# A minibinder for a pyridoxamine 5'-phosphate oxidase domain

The surface covered by the binder combined a stretch of β-sheet, bearing valine and aromatic side chains, with a neighbouring helical patch rich in methionine and tryptophan. Polar and charged residues lined its edges. It belonged to the target, a pyridoxamine 5'-phosphate oxidase N-terminal domain-containing protein from Bacteria candidate phyla.

Target sequence: MDSQELKSLVSNYLSTQKLMSLATFSDTPWIANLYYVHDSDLNLYFVSKAWREHSKAIDINPNVAVAIADSHQPIYLPQKGIQLHGTAQKIKSIKKLEWMFNMWNKLITEGQGEKMEDPKKFIDAAVSNVYKISPKRIKFFNTQLWPKEQFQILDLAD

Starting binder, 65 residues: DDELAGLSEENYTTLFIMVLRDMYDDEDDPGIKKLILESAADYAKKESPELYAAAKKYAAAAEKQ

Modelled complex:
């Protein structure tokens, strides 16, 4: 199958789901169910606190795996799902930092909270982190499209 | 460098809502909690009627606490 066509099929499937199971590993494997969004390059994004098990694990070991499937999928119908591995990292986008800083200062004006002088300090105070998962290899299961092969592989490392 | 450049407008809006929801969970002041949810709703209004409706519902529930 053409790589671009497979990428479109994966993107369409990702749009039909809302939760991912994220596997992380530092000392021990851990798994968390997290809401996600994806971009045109099939990167996944999620929001979490710095003190969560998966967040702490990513700080030590950025290698992750993800599974995405519909938990109500009937066993007698064609099966669909995604399995992938890749790397996760905390986003350091300047636009996100500025946006969060401006929102916080607006809320302080209306709600009497403590003012923040530096957007990076706001993010570093572990209020909310945005993480990006960059897939290296995606296995897309779809037994309706591929009754014999059952899946196709999309390699994204490059 | 915009690490978010590949997001569709809808998915960017959803990510923004996810961040505001996460800030909501940390906030103790009921008035600020309500403002966070209303800001999320106003931001989502153009991009997703479903997200807009959900945000308004959560803002109303937070006001009752």
């Amino acid at each position: 199958m053409d790589s671009q066509e497979l990428k479109s099929l994966v993107s369409n499937y990702l749009s039909t789901q809302k939760l991912m199971s994220l596997a992380t590993f530092s000392d021990t494997p851990w798994i968390a169910n997290l809401y996600y969004v994806h971009d045109s390059d099939l990167n996944l994004y999620f929001v979490s606190k710095a003190w969560r098990e998966h967040s702490k694990a990513i700080d030590i070991n950025p290698n992750v795996a993800v599974a995405i499937a519909d938990s109500h999928q009937p066993i007698y119908l064609p099966q669909k799902g995604i399995q992938l591995h890749g790397t996760a990292q905390k986003i350091k986008s300047i636009k996100k930092l500025e946006w969060m800083f401006n929102m916080w200062n607006k809320l302080i004006t209306e709600g009497q909270g403590e003012k923040m002088e530096d957007p990076k300090k706001f993010i570093d105070a572990a209020v909310s982190n945005v993480y990006k998962i960059s897939p290296k290899r995606i296995k897309f299961f779809n037994t309706q499209l591929w009754p014999k092969e059952q899946f196709q592989i999309l390699d994204l490392a490059d | 460098d915009d690490e978010l450049a590949g997001l569709s407008e809808e998915n960017y809006t959803t990510l923004f809502i996810m961040v505001l929801r996460d800030m909501y969970d940390d906030e103790d002041d009921p008035g600020i909690k309500k403002l966070i949810l209303e800001s999320a709703a106003d931001y989502a209004k153009k991009e997703s009627p479903e997200l807009y409706a959900a945000a308004k519902k959560y803002a109303a529930a937070a006001e009752k606490q």

The binder began with its N-terminal loop and first helix lying across this surface. Every structure and every effect on binding here was a computer prediction about the interface, and none was measured. Each mutant was made from the working design, meaning the best one so far, and compared with it. All mutations were in the binder.

Mutant 1. Glu27→Ser changed a loop residue that had no steady contact with the target. Once it was in the sequence, predicted affinity was essentially unchanged. Serine found no lasting partner either, which suggested that the charge mattered little in this pose. The mutation was not kept.

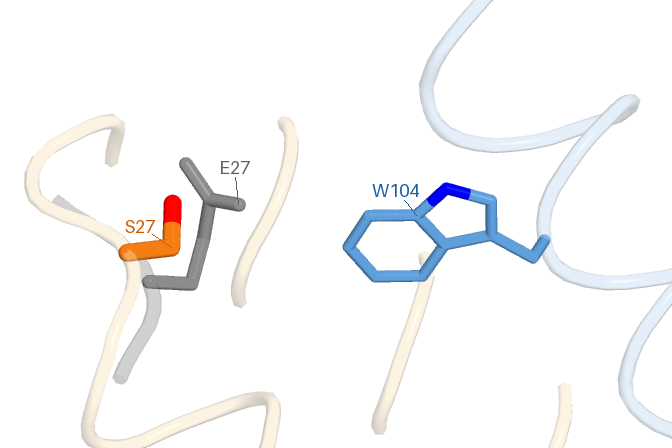
Glu27→Ser beside target Trp104, with the old side chain in gray, the new one in orange and the target in blue. Throughout, dashed lines are the polar contacts of just the one model drawn; the text goes by what most predictions agree on, which may be fewer bonds.

Mutant 2. Met18→Val altered a residue of the first helix that rested on target Tyr35, Phe46 and Val47. For binding the target, the mutant was predicted to be inferior to the working design. It could not be placed on the target with confidence. Short, branched valine probably lacked methionine's reach, and Met18 stayed.

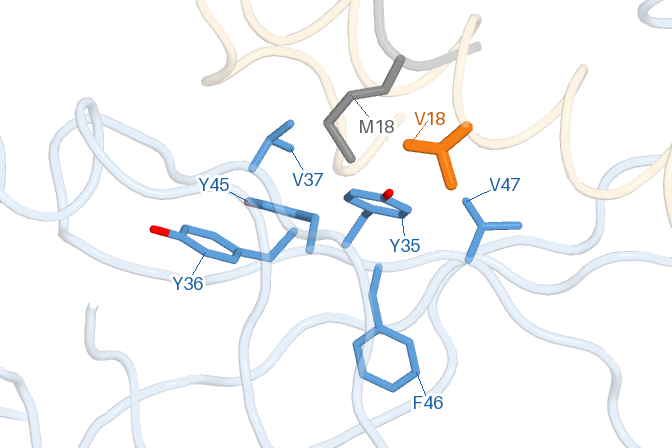
Met18→Val with target Tyr35, Phe46 and Val47.

Mutant 3. Met18→Trp put a large ring system in place of the same methionine, over target Tyr35, Phe46 and Val47. Computed binding went down. Again no reliable pose emerged, and the mutation was dropped. With both a smaller and a larger residue faring worse, the site seemed to suit a slender, flexible chain.

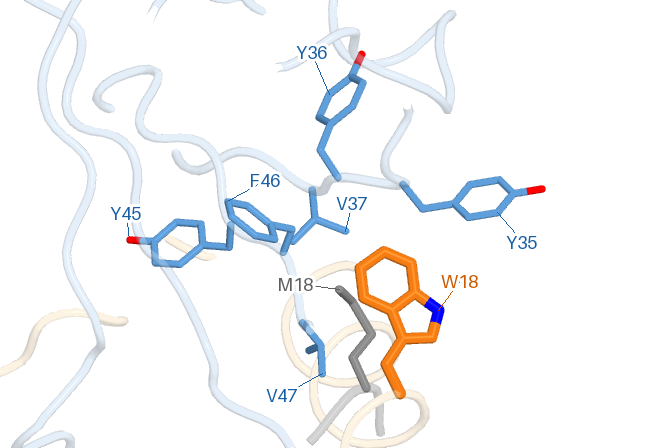
Met18→Trp with target Tyr35, Phe46 and Val47.

Mutant 4. Leu15→Ser replaced a first-helix leucine that touched target Val130. With serine in place, expected affinity was far lower. The binding arrangement became uncertain, plausibly because a small hydroxyl side chain could not cover a nonpolar patch of sheet. Leu15 was retained.

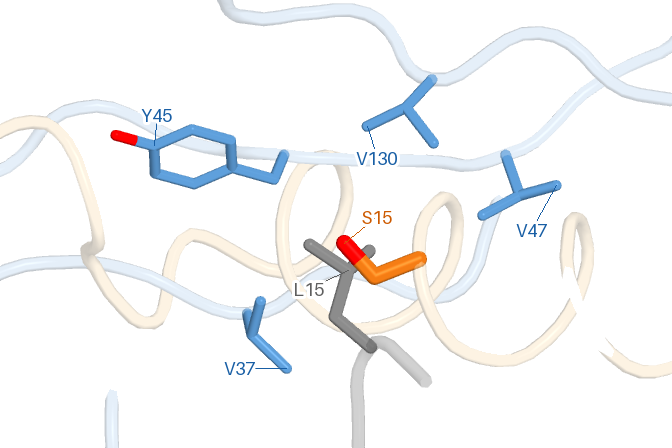
Leu15→Ser, laid onto the earlier design's pose, with target Val37, Tyr45, Val47 and Val130.

Mutant 5. Gly6→Thr added a side chain in the N-terminal loop, where glycine had formed a backbone-to-backbone hydrogen bond with target Ser40. In modelled binding, the mutant was on par with the working design. The pose shifted: Thr6 touched and hydrogen-bonded to target Asp39, and binder Glu3 gained a salt bridge with target Lys132. The new interactions may simply have balanced the old, and Gly6 stayed.

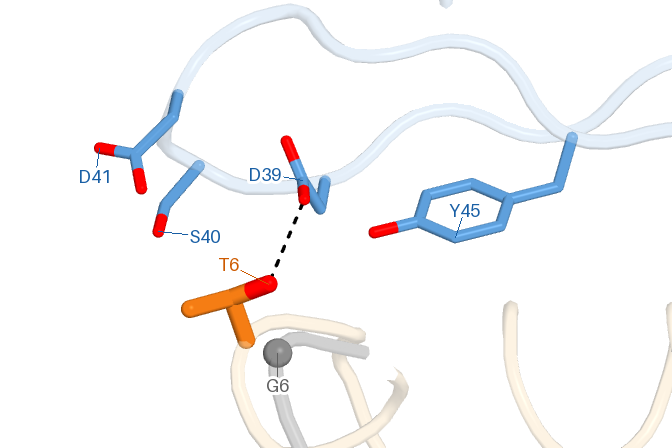
Gly6→Thr near target Asp39, Ser40, Asp41 and Tyr45.

Mutant 6. Leu7→Ala trimmed a loop residue that lay against target Asp39 and Tyr45. Predicted binding fell sharply. No dependable pose remained, and the mutation was discarded. Leucine had probably fastened the loop to the sheet in a way that alanine's methyl group could not.

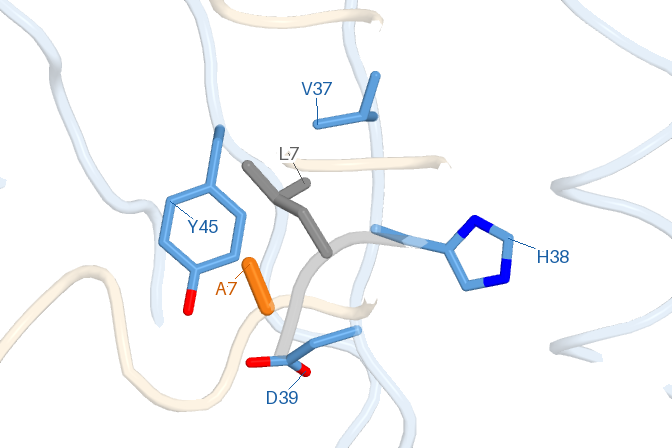
Leu7→Ala with target Val37, His38, Asp39 and Tyr45.

Mutant 7. Tyr12→Phe removed the hydroxyl from a first-helix residue with no steady target contact. Once it was made, predicted affinity was higher. Phe12 settled against target Lys96. Lysine has a long hydrocarbon stem beneath its charge, and the less polar ring may have suited that stem better. This mutant became the working design.

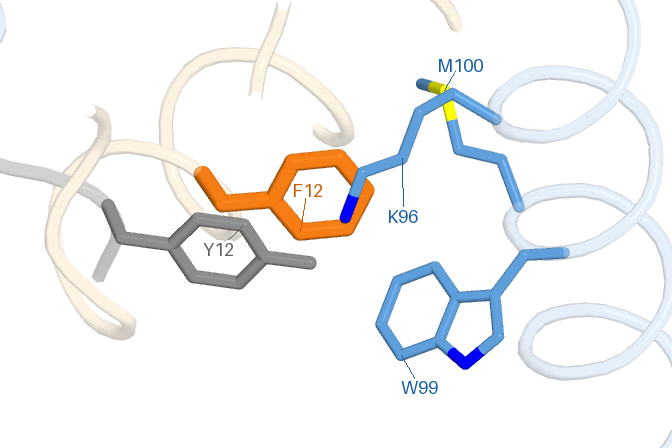
Tyr12→Phe beside target Lys96, Trp99 and Met100.

Mutant 8. Glu3→Leu changed a loop residue that touched target Ile91 and Ser93 and hydrogen-bonded to the backbone of target Lys92 and Ser93, while its own backbone bonded to target Tyr45. The mutant was computed to bind far less well than the working design. Its position on the target was unresolved. Leucine's side chain cannot accept hydrogen bonds, a likely handicap at this polar edge, and Glu3 stayed.

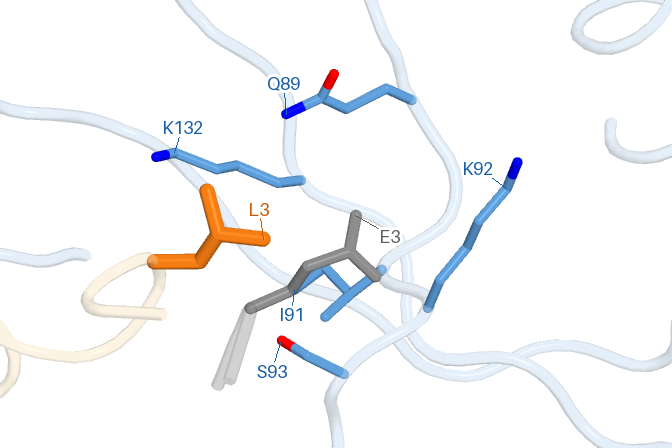
Glu3→Leu with target Ile91, Lys92, Ser93 and Lys132.

Mutant 9. Asp22→Phe replaced a first-helix residue that lay against target Val47, Lys49 and Ser128, with a salt bridge to the lysine and a hydrogen bond to the serine. Predicted binding stayed about level. Phe22 met target Val47, Lys49 and Asn129, and binder Leu20 reached target Trp99. Added nonpolar contact perhaps offset the lost polar bonds, but the mutation was not carried forward.

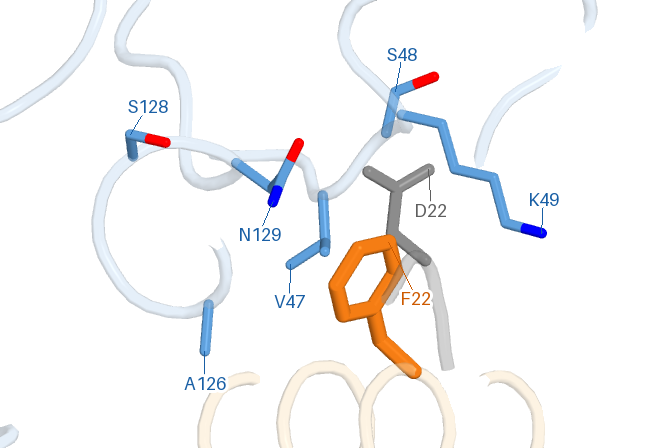
Asp22→Phe among target Val47, Lys49, Ser128 and Asn129.

Mutant 10. Asn11→Phe altered a first-helix residue that touched target Val37 and hydrogen-bonded to the backbone of target His38. With phenylalanine there, modelled affinity was much lower. No trustworthy pose was found. The ring could not replace the amide's hydrogen bond and may also have crowded the strand, so Asn11 was kept.

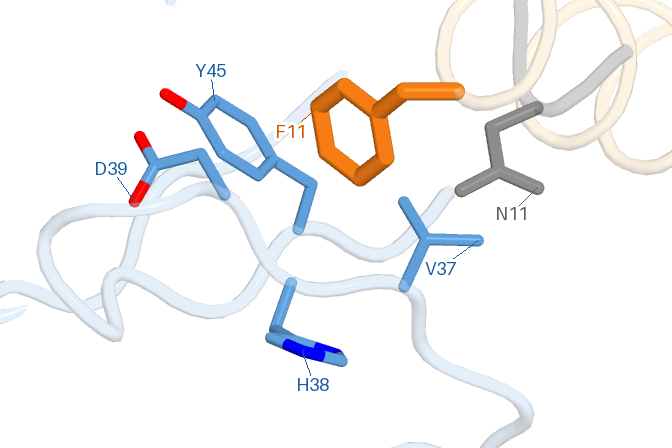
Asn11→Phe with target Val37, His38, Asp39 and Tyr45.

Mutant 11. Glu63→Leu changed a third-helix residue that had no steady contact with the target. In predicted binding, the mutant was far superior to the working design, and it took over that role. Leu63 made no lasting contact either. Elsewhere, binder Leu15 gained contact with target Val37, Val19 with target Leu97, and Met23 with target Trp104. Binder Glu3 lost its hydrogen bonds to target Lys92 and Ser93, and Asp22 its close packing with target Lys49. The effect was presumably indirect, perhaps through the binder's own fold, but the contacts did not establish the cause.

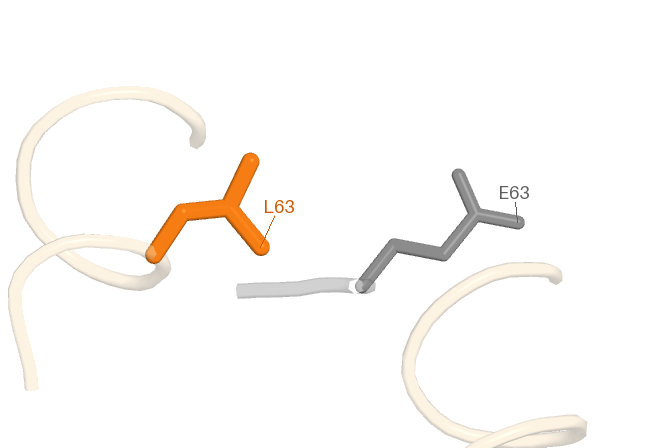
Glu63→Leu, with the old binder laid onto the new pose and no target residue near enough to draw.

Mutant 12. Ala60→Glu introduced a charge at another third-helix position without steady target contact. Once it was present, expected affinity was far lower. Glu60 also stayed off the target, yet the pose moved. Despite some new contacts, binder Met18 left target Tyr36 and Phe46, and Val19 left target Leu97. A larger, charged residue may have disturbed how the binder's helices fitted together. Ala60 remained.

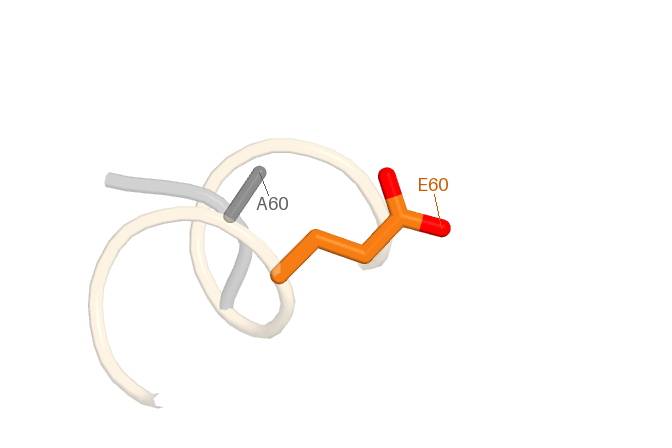
Ala60→Glu, with the old binder laid onto the new pose and no target residue within drawing range.

Mutant 13. Ile36→Ser replaced a second-helix residue that leaned on target Met103. The mutant was predicted to bind much more weakly than the working design. Ser36 only grazed target Trp104, and the binder shifted, bringing Phe12 and Phe16 onto target Met100 while losing contacts with target Val37, Leu97 and Trp99. Isoleucine's nonpolar bulk had probably helped seat the helix, and it was retained.

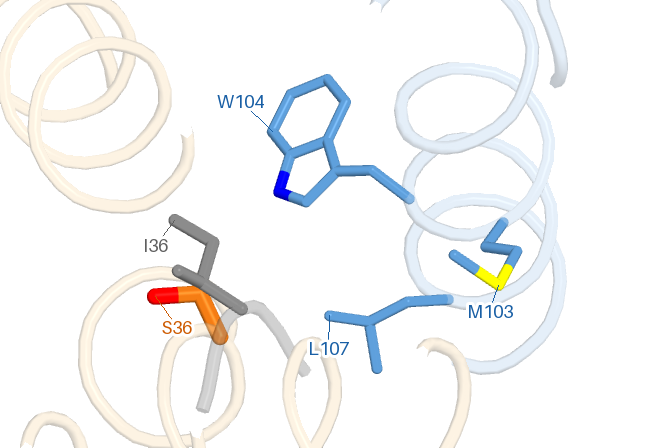
Ile36→Ser with target Met103, Trp104 and Leu107.

Mutant 14. Ser39→Trp enlarged a second-helix residue that sat against target Trp99 and Met103. Computed binding dropped steeply. Trp39 touched target Met100, Met103, Trp104 and Leu107, while binder Leu35 lost target Met103. Wider contact by one residue did not mean a better interface, possibly because the ring held its neighbours away from the surface. Ser39 stayed.

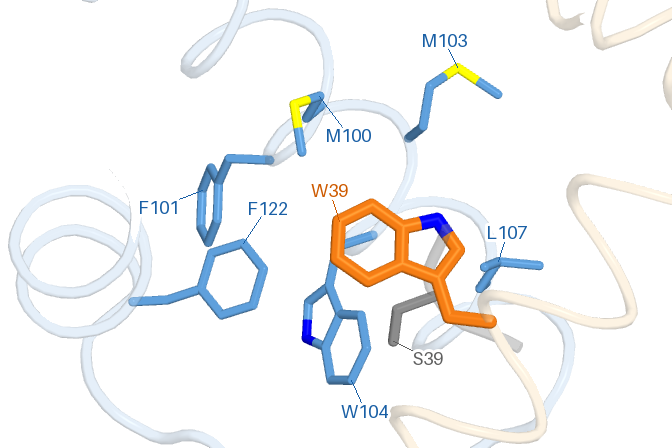
Ser39→Trp, with the old binder laid onto the new pose, among target Met100, Met103, Trp104 and Leu107.

Mutant 15. Leu7→Thr changed the loop leucine that rested on target Asp39 and Tyr45. With threonine in the sequence, predicted affinity was far lower. As with alanine, the binder could not be placed reliably, and the mutation was dropped. Both results pointed to a need for leucine's longer nonpolar side chain.

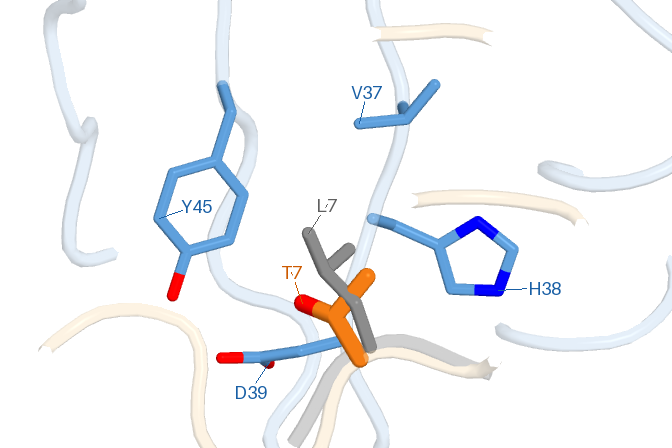
Leu7→Thr with target Val37, His38, Asp39 and Tyr45.

Mutant 16. Met23→Tyr replaced a first-helix residue nestled among target Trp99, Met100, Met103 and Trp104. In modelled binding, the mutant was inferior to the working design. Tyr23 kept target Met100 but otherwise met target Val127 and Ser128, and binder Val19 lost target Leu97. The rigid ring apparently could not follow the helical patch as methionine had, so Met23 remained.

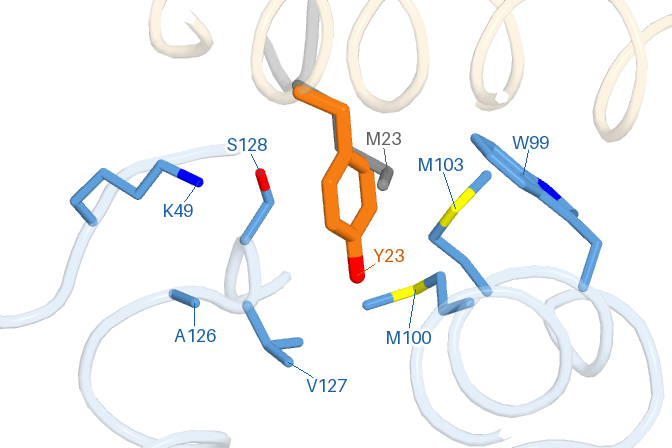
Met23→Tyr with target Trp99, Met100, Met103, Val127 and Ser128.

Mutant 17. Ile36→Leu exchanged the isoleucine on target Met103 for its isomer. Predicted binding went down by a wide margin. The pose shifted, Leu36 merely brushed target Phe122, and although other contacts formed, binder Phe16 and Met23 both left target Trp99. Together with the serine result, this suggested that shape mattered here as well as nonpolar character. Ile36 was kept.

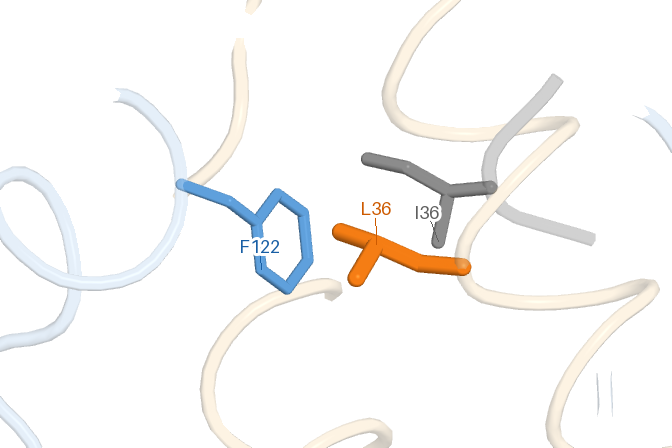
Ile36→Leu near target Phe122, with the old binder laid onto the new pose.

Mutant 18. Asp26→Gly removed a side chain at the end of the first helix that formed salt bridges with target Lys49 and Arg52. Once it was gone, predicted affinity was higher. Gly26 made only glancing contact with target Lys49. Binder Asp22 regained its packing against that lysine, and Glu27 met target Trp104 as Met23 left it. Exposed salt bridges often contribute little, and glycine may have eased the turn into the next loop. The mutation was kept.

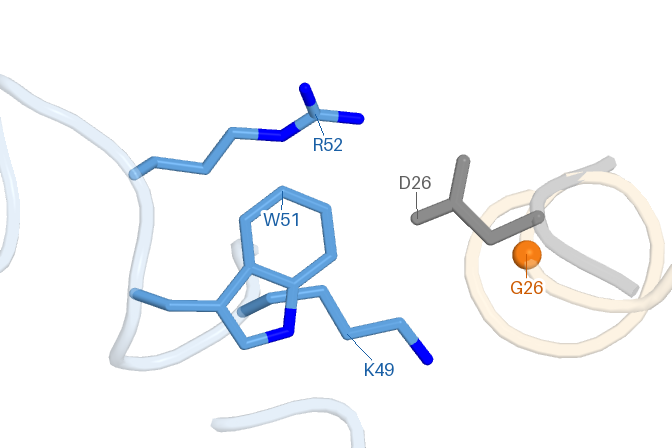
Asp26→Gly beside target Lys49, Trp51 and Arg52.

The best design overall carried Tyr12→Phe/Asp26→Gly/Glu63→Leu. It was predicted to bind far better than the starting binder, and its interface was modelled with confidence.

Final binder: DDELAGLSEENFTTLFIMVLRDMYDGEDDPGIKKLILESAADYAKKESPELYAAAKKYAAAALKQ

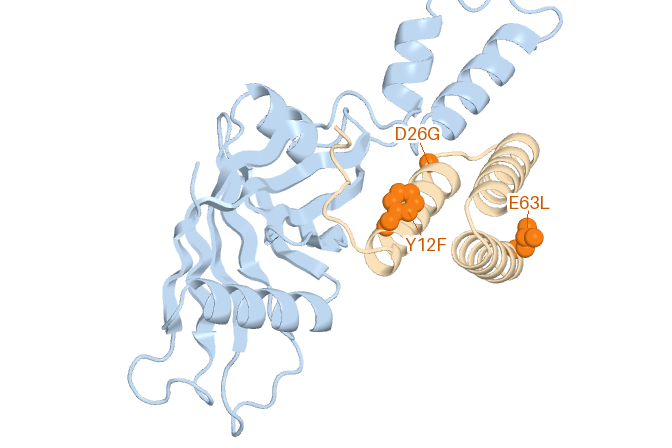
The whole final complex, with the target in pale blue, the binder in pale orange and the side chains that differ from the start as orange spheres.

Against this target, the predictions favored a closely fitted nonpolar core. On the sheet, that meant leucine at binder position 7 against target Tyr45, leucine at 15 against target Val37 and Val130, and flexible methionine at 18 over target Tyr35, Phe46 and Val47. On the helical patch around target Trp99 and Met103, it meant methionine at 23, isoleucine at 36 and a small residue such as serine at 39. Nearby, phenylalanine was preferred to tyrosine at 12, beside target Lys96.

At the edges, the predictions favored polar side chains at binder positions 3 and 11: glutamate, which ended paired with target Lys132, and asparagine, bonded to the backbone of target His38. The salt bridges around target Lys49 seemed more dispensable, since position 22 tolerated phenylalanine and position 26 did better with glycine. Away from the interface, leucine at 63 and alanine at 60 were each strongly preferred to glutamate. The changes to avoid, as predicted, were shortening the nonpolar anchors, reshaping Ile36, putting bulky rings at 18, 23 or 39, and replacing Glu3 or Asn11 with nonpolar residues.